Student: The target is a PIN family toxin from a Nitrospirota toxin-antitoxin system: MKVVIDCNIFISAGLNRGTCRDLIYELIEHHTVYFSPEIIEEYTVVINRPKFQKVPAFNLILQDLGTVAIIVKPVQLSFKLADPNDETYLATALTAKANVIITGNKKHFPLDEYEGVKILSPREFLDLL

The starting nanobody, numbered sequentially, is: QVQLVESGGGLVQPGGSLRLSCAASGSILELNQIGWYRQAPGEQRESVASMILFFGISYADSVKGRFTISRDNAKNTVALQMNSLKPEDTAVYYCHAARNREGGYVSYWGQGTQVTVSS

Computed backbone of the complex, before any changes:
Amino acid sequence: MKVVIDCNIFISAGLNRGTCRDLIYELIEHHTVYFSPEIIEEYTVVINRPKFQKVPAFNLILQDLGTVAIIVKPVQLSFKLADPNDETYLATALTAKANVIITGNKKHFPLDEYEGVKILSPREFLDLL
Amino acid sequence: QVQLVESGGGLVQPGGSLRLSCAASGSILELNQIGWYRQAPGEQRESVASMILFFGISYADSVKGRFTISRDNAKNTVALQMNSLKPEDTAVYYCHAARNREGGYVSYWGQGTQVTVSS
Repeated sequence: MKVVIDCNIFISAGLNRGTCRDLIYELIEHHTVYFSPEIIEEYTVVINRPKFQKVPAFNLILQDLGTVAIIVKPVQLSFKLADPNDETYLATALTAKANVIITGNKKHFPLDEYEGVKILSPREFLDLL
Repeated sequence: QVQLVESGGGLVQPGGSLRLSCAASGSILELNQIGWYRQAPGEQRESVASMILFFGISYADSVKGRFTISRDNAKNTVALQMNSLKPEDTAVYYCHAARNREGGYVSYWGQGTQVTVSS
């Protein structure tokens, strides 16, 4: 599938062995992951916080994602969401013609689907496979 | 198409420092990878330092602890701070960028800047 990943899923994958780490390596090996420059900047800001600076898994995961990821320059949405950061994920997914946005914050998206892009949790995505 | 222009090379004594800069013609945030290679006369070009998605950093073993890669997103530049320079660091240093696109991976190279470490 063609997917966009919420930053909090990456953070969880870096901090703990668990569902989010298993998900990211499933995506690296068997799917296509899309980013935009704005999403990359969000990842950069978050992982440079002092509490994350000594987490070695972040660099390993970033190397693997960076090898396979495709970066797109998103077009602006014709509508707004409550959180401008969520608009960035949706704009990226629509520009890439992605199948899914994977997020732990589904309630930030009033619809379950936008122009063929489904909004799924990590567990919901893994249960589809 | 991305154009890369290096600067900051020169002649320096052993133990000295230099700072290389690479200016990109477009946003560096659209690149999967950007960094530095070097080539000494008669040698193969080798990776020195790279940024993957601008926060995954890798160094060659021979430069770890001496060289530091950094970026300036507003200026679309990537820098290599080179400290404790040795004669074996003498080479042409190249800026390199790569982008994954649907249909393939594309590399871009600068023209190079000479670094000479000599007593």

Tutor: All structures and binding changes here are computed predictions, not observations.

Student: The first trial pairs binder substitutions G56I and E102Y. G56 has no steady contact, while E102 in CDR3 forms a salt bridge with target K2 and a hydrogen bond with target Y34. Does the predicted hold change?

Tutor: Yes, it loosens greatly, leaving no reliable pose. Losing the charge pair may be responsible, though the substitutions aren't separated. The starting design remains our baseline, the best so far.

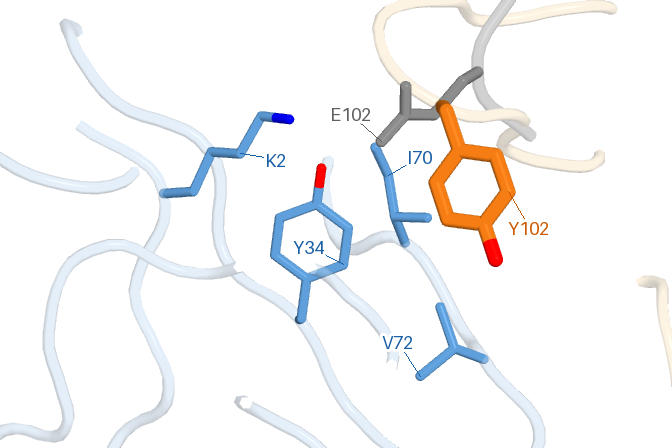
E102Y near target K2, Y34, I70 and V72, with old side chain gray, new orange and target residues blue. These views use one predicted model apiece and draw its polar contacts as dashes; only those that persist from model to model count as bonds in the text.

Student: L31 in CDR1 grazes target I71. How does L31Q alter the modelled interaction?

Tutor: It is sharply diminished, with no dependable pose. So light a contact doesn't explain that; perhaps leucine supports the loop's shape.

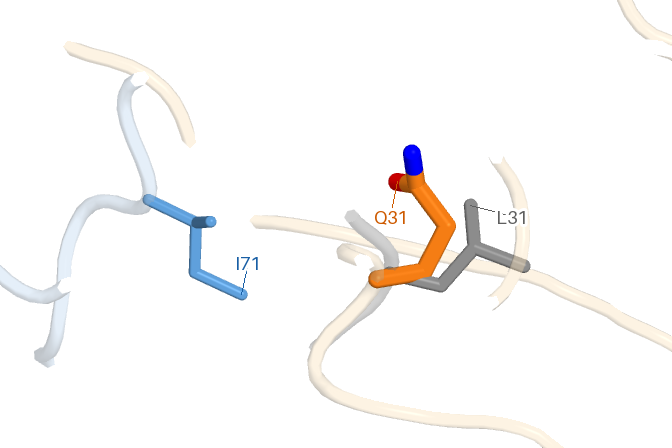
L31Q overlaid on the earlier pose, near target I71.

Student: L29 rests against target P37, and N100 hydrogen-bonds to target V68's backbone. Do L29P and N100I make the binder stickier?

Tutor: No, it is predicted to be far less sticky, and its placement becomes uncertain. Proline could distort CDR1, and isoleucine's side chain cannot hydrogen-bond; either might matter.

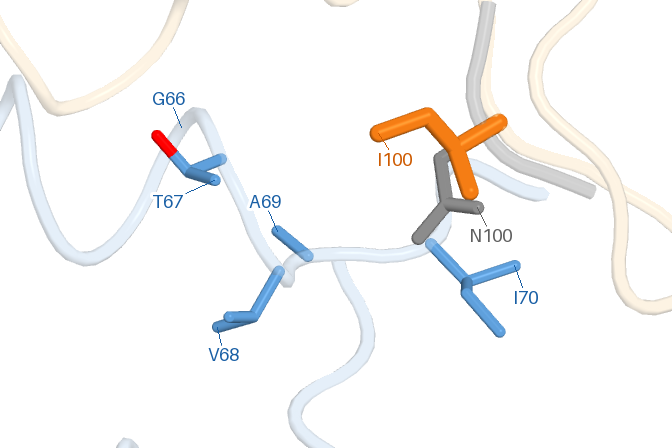
N100I overlaid on the earlier pose, near target residues G66 to I70.

Student: E30 in CDR1 brushes target P37, I71 and K73. With E30L, is the binder less sticky?

Tutor: No, it is predicted to be stickier, and becomes the baseline. L30 nestles against P37 and I71, a nonpolar patch that probably suits leucine better than a charge. Binder E102 also settles against target Y34.

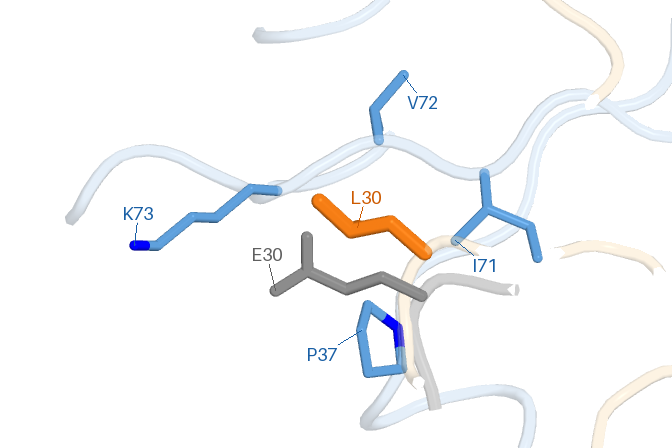
E30L beside target P37, I71, V72 and K73.

Student: L53 in CDR2 lies against target I40, G66 and I71. Judge L53P: does predicted binding drop?

Tutor: Yes, steeply, and no trustworthy pose emerges. Proline restricts the backbone, which this version of the loop may not accommodate.

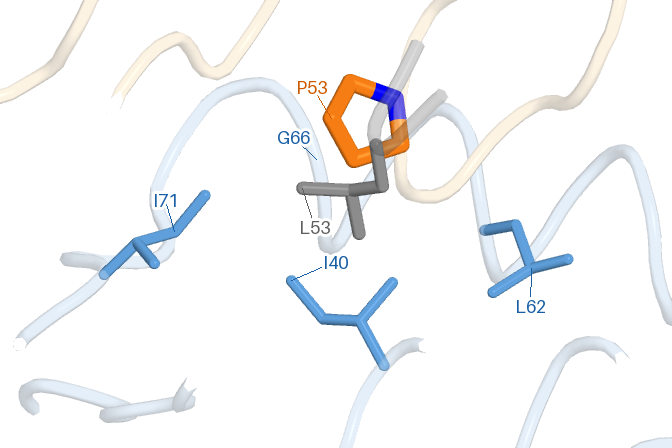
L53P overlaid on the earlier pose, near target I40, L62, G66 and I71.

Student: I52 only skims target G66, and R101 target I70. True or false: I52N with R101T strengthens predicted binding.

Tutor: True, and both are carried forward. N52 has no steady contact and T101 still skims I70, but binder R99 gains a hydrogen bond to target I71's backbone. The benefit may be indirect, and neither substitution can claim it alone.

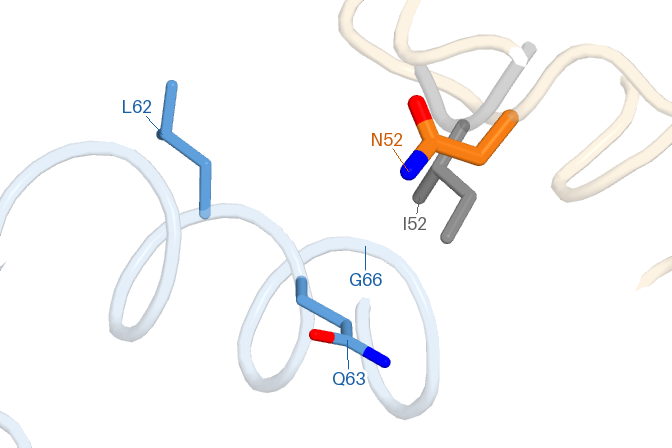
I52N near target L62, Q63 and G66.

Student: V106 in CDR3 makes no lasting contact. With V106I, does the binder hold on differently?

Tutor: Not really; the prediction is much as before. Isoleucine doesn't engage the target either, so we keep valine.

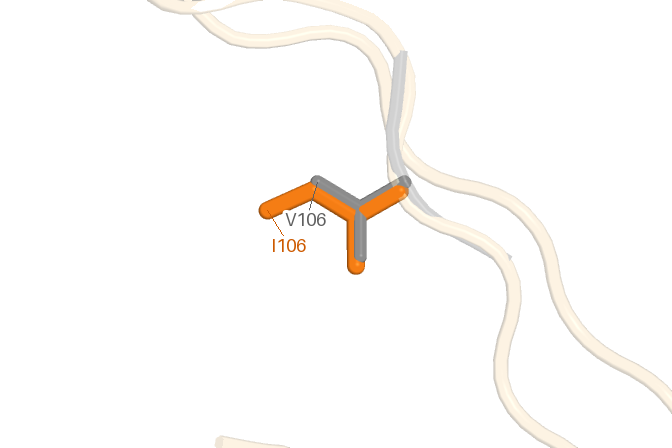
V106I, with no target residue close enough to draw.

Student: R99 has that bond to target I71. How does R99Y alter the interaction?

Tutor: Predicted binding is essentially unaltered, so R99 stays. Tyrosine loses the bond, but binder N100 gains backbone bonds to target T67 and A69 while leaving I70, which may compensate.

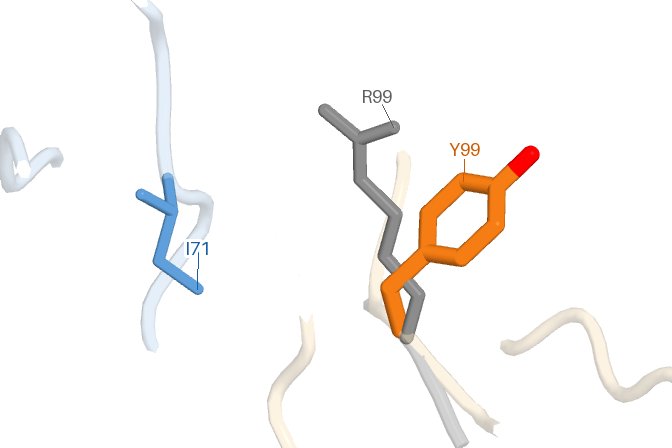
R99Y beside target I71.

Student: N32 hydrogen-bonds to the backbone of target G66 and A69. F54 sits among target F35, I40, Y43, L62, L65 and G66. Do N32T and F54R make the binder stickier?

Tutor: No, far less sticky in the prediction, with no credible pose. Arginine would bring charge into a hydrophobic pocket, and threonine may be too short for asparagine's bonds. Their effects can't be disentangled.

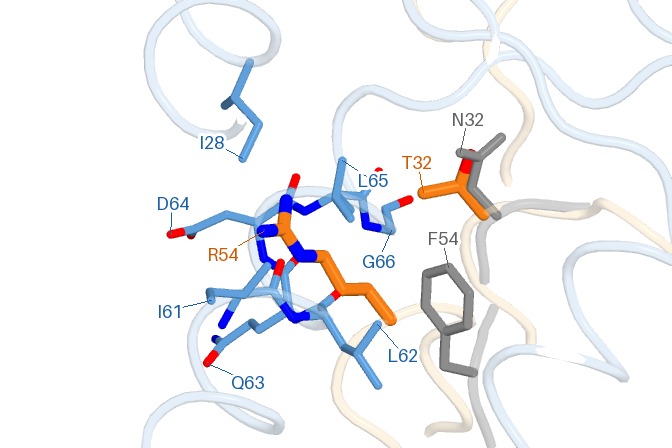
F54R and N32T overlaid on the earlier pose, with target I28 and I61 to G66.

Student: G56 in CDR2 still has no steady partner. Does G56L make the binder less sticky?

Tutor: No, it is expected to be stickier, and joins the baseline. Leucine reaches target N59, L62 and Q63, probably covering helix surface that glycine leaves bare.

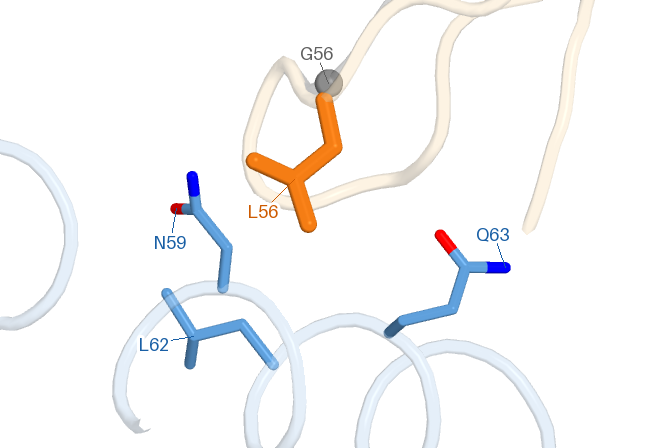
G56L beside target N59, L62 and Q63.

Student: N52 now lightly touches target L62, Q63 and G66. Judge N52Y: does predicted binding drop?

Tutor: Yes, it drops. Tyrosine only grazes Q63. Despite gains elsewhere, binder L53 loses target I71, and F54 loses target F35 and Y43, suggesting the bulky ring displaces its neighbours.

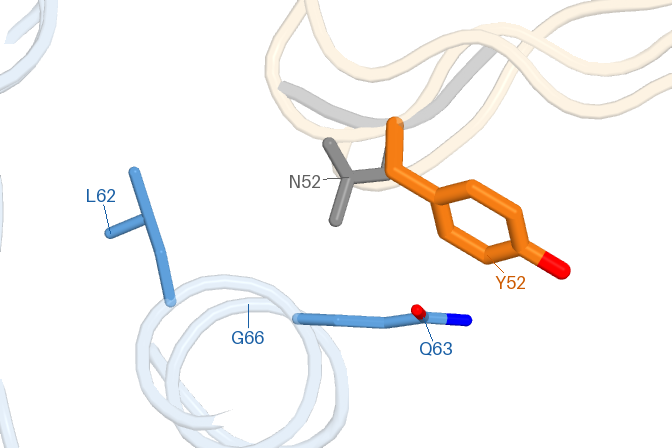
N52Y near target L62, Q63 and G66.

Student: L53 contacts target I40, G66 and I71, F55 now just brushes target T44, and S58 has no steady contact. True or false: L53P, F55Y and S58N together strengthen predicted binding.

Tutor: True, and all three enter the baseline. P53 keeps leucine's partners, Y55 leans on T44, and N58 stays uninvolved. Binder Y105 gains a hydrogen bond to target T67's backbone. Proline was very costly earlier, so its effect seems to depend on the surrounding loop, now changed at 52, 55, 56 and 58.

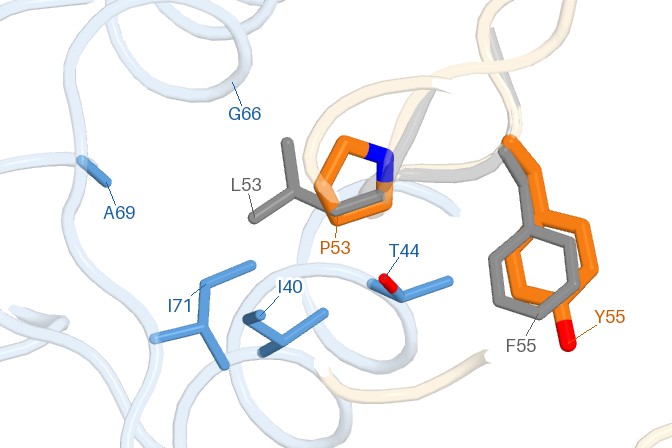
L53P and F55Y with target I40, T44, G66, A69 and I71.

Student: L56 covers target N59, L62 and Q63. With L56I, does the hold change?

Tutor: Not really, by prediction, so leucine stays. Isoleucine keeps N59 and L62, which apparently suffices. That also casts suspicion on E102Y in the first trial, though the loop differed then.

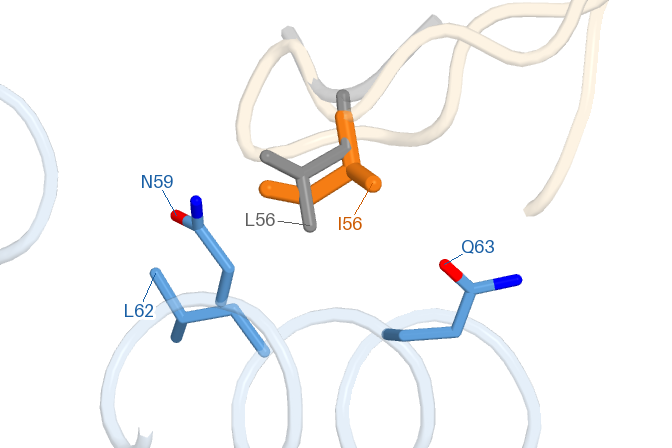
L56I beside target N59, L62 and Q63.

Student: L29 meets target P37, and R99 bonds to target I71. How do L29F and R99L alter the interaction?

Tutor: The modelled interaction is diminished. F29 still meets P37, but L99 loses the bond, and binder L30 and Y105 lose target I71 and T67 respectively. Since R99Y was tolerated, the larger ring at 29 is a suspect, though unproven.

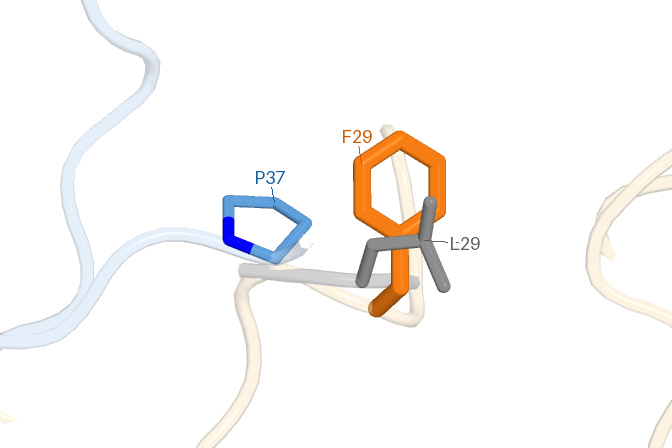
L29F beside target P37.

Student: N32 bonds to the backbone of target G66 and A69, and N52 now to that of target L62. Do N32I and N52T make the binder stickier?

Tutor: No, predicted stickiness falls. I32 merely skims the target and T52 has no steady contact. Both asparagines' hydrogen bonds vanish, a plausible cause, though we can't apportion the loss.

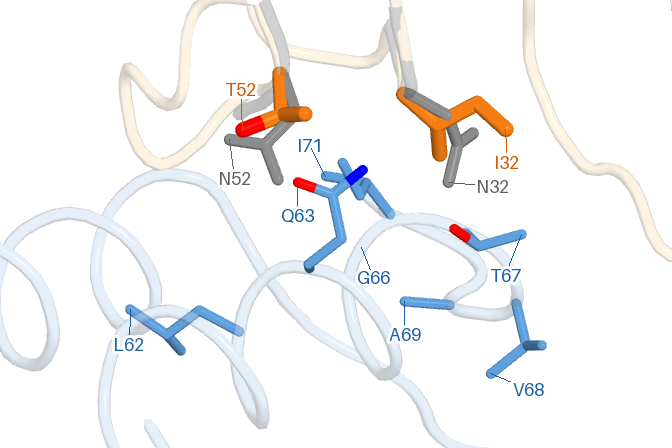
N32I and N52T with target L62, Q63, G66 to A69, and I71.

Student: Y55 leans on target T44. Does Y55V make the binder less sticky?

Tutor: No, it is predicted to be about equally sticky, and we keep tyrosine. Valine loses T44, so that contact probably contributes little.

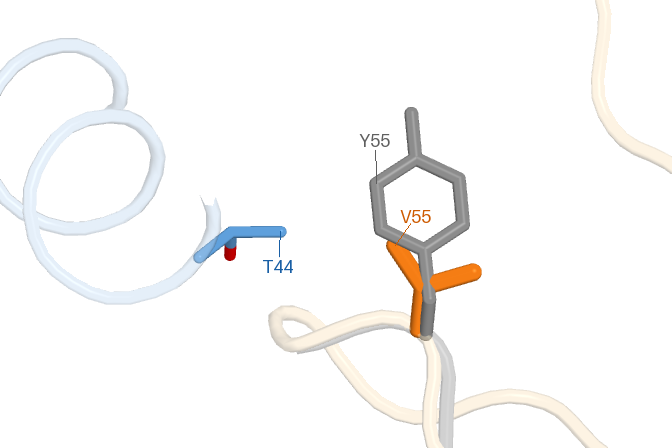
Y55V near target T44.

Student: Binder I34 has no steady contact, L56 covers target N59, L62 and Q63, and Y105 bonds to target T67. Judge I34V, L56P and Y105T together: does predicted binding drop?

Tutor: Yes. None of the new residues holds a contact, and binder N52, P53 and F54 lose target L62, G66 and Y43 respectively. Proline may be unsettling CDR2, but it isn't tested alone.

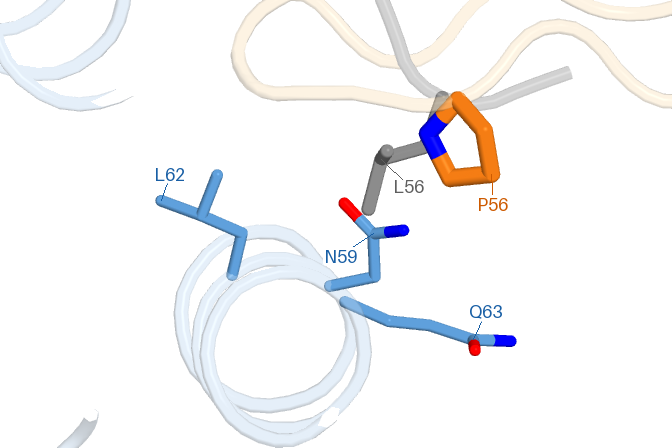
L56P near target N59, L62 and Q63.

Student: Y105 bonds to target T67, while V106 has no steady contact. True or false: Y105T with V106I strengthens predicted binding.

Tutor: False; it is essentially unchanged, and the baseline stands. Neither new residue engages the target and R99's bond goes, but N100 gains bonds to target T67 and A69. Y105 looks dispensable, pointing to L56P or I34V in the previous trial.

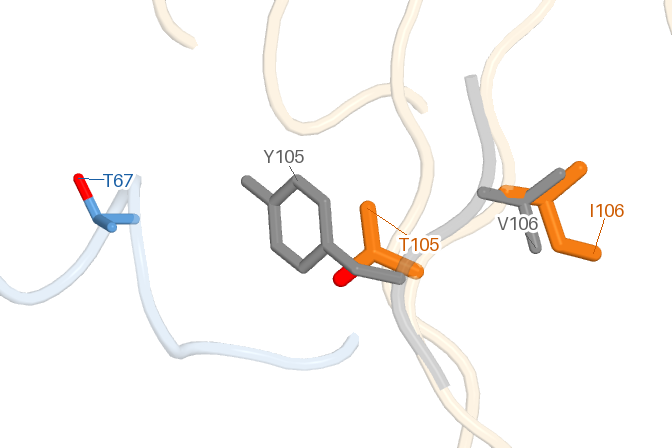
Y105T and V106I near target T67.

Student: Which design is best overall?

Tutor: The one carrying E30L, I52N, L53P, F55Y, G56L, S58N and R101T. It has a confidently modelled interface and is predicted to bind far better than the start: QVQLVESGGGLVQPGGSLRLSCAASGSILLLNQIGWYRQAPGEQRESVASMNPFYLINYADSVKGRFTISRDNAKNTVALQMNSLKPEDTAVYYCHAARNTEGGYVSYWGQGTQVTVSS

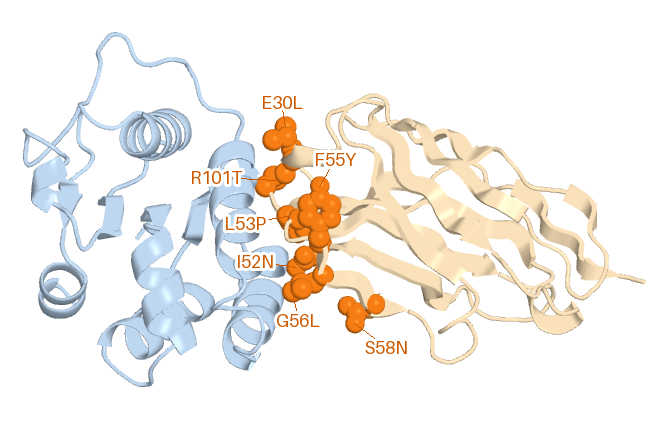
The final complex, target pale blue and binder pale orange, with changed side chains as orange spheres.

Student: What does this target want from a binder?

Tutor: The predictions favor nonpolar side chains on three patches: F54 in the pocket lined by target F35, I40, Y43, L62 and L65; leucines at 29 and 30 around target P37 and I71; and leucine or isoleucine at 56 against target N59 and L62.

They also favor polar anchors: asparagines at 32, 52 and 100 bonding to the target's backbone between L62 and A69, and E102 pairing with target K2 and Y34. Their individual importance is mostly inferred from combined substitutions. Binder positions 55, 99, 105 and 106 tolerate some change.

They argue against glutamine at 31, a bulky ring at 52 and, less certainly, charge at 54 or proline at 29 or 56. Proline at 53 is favored only within the remodelled CDR2.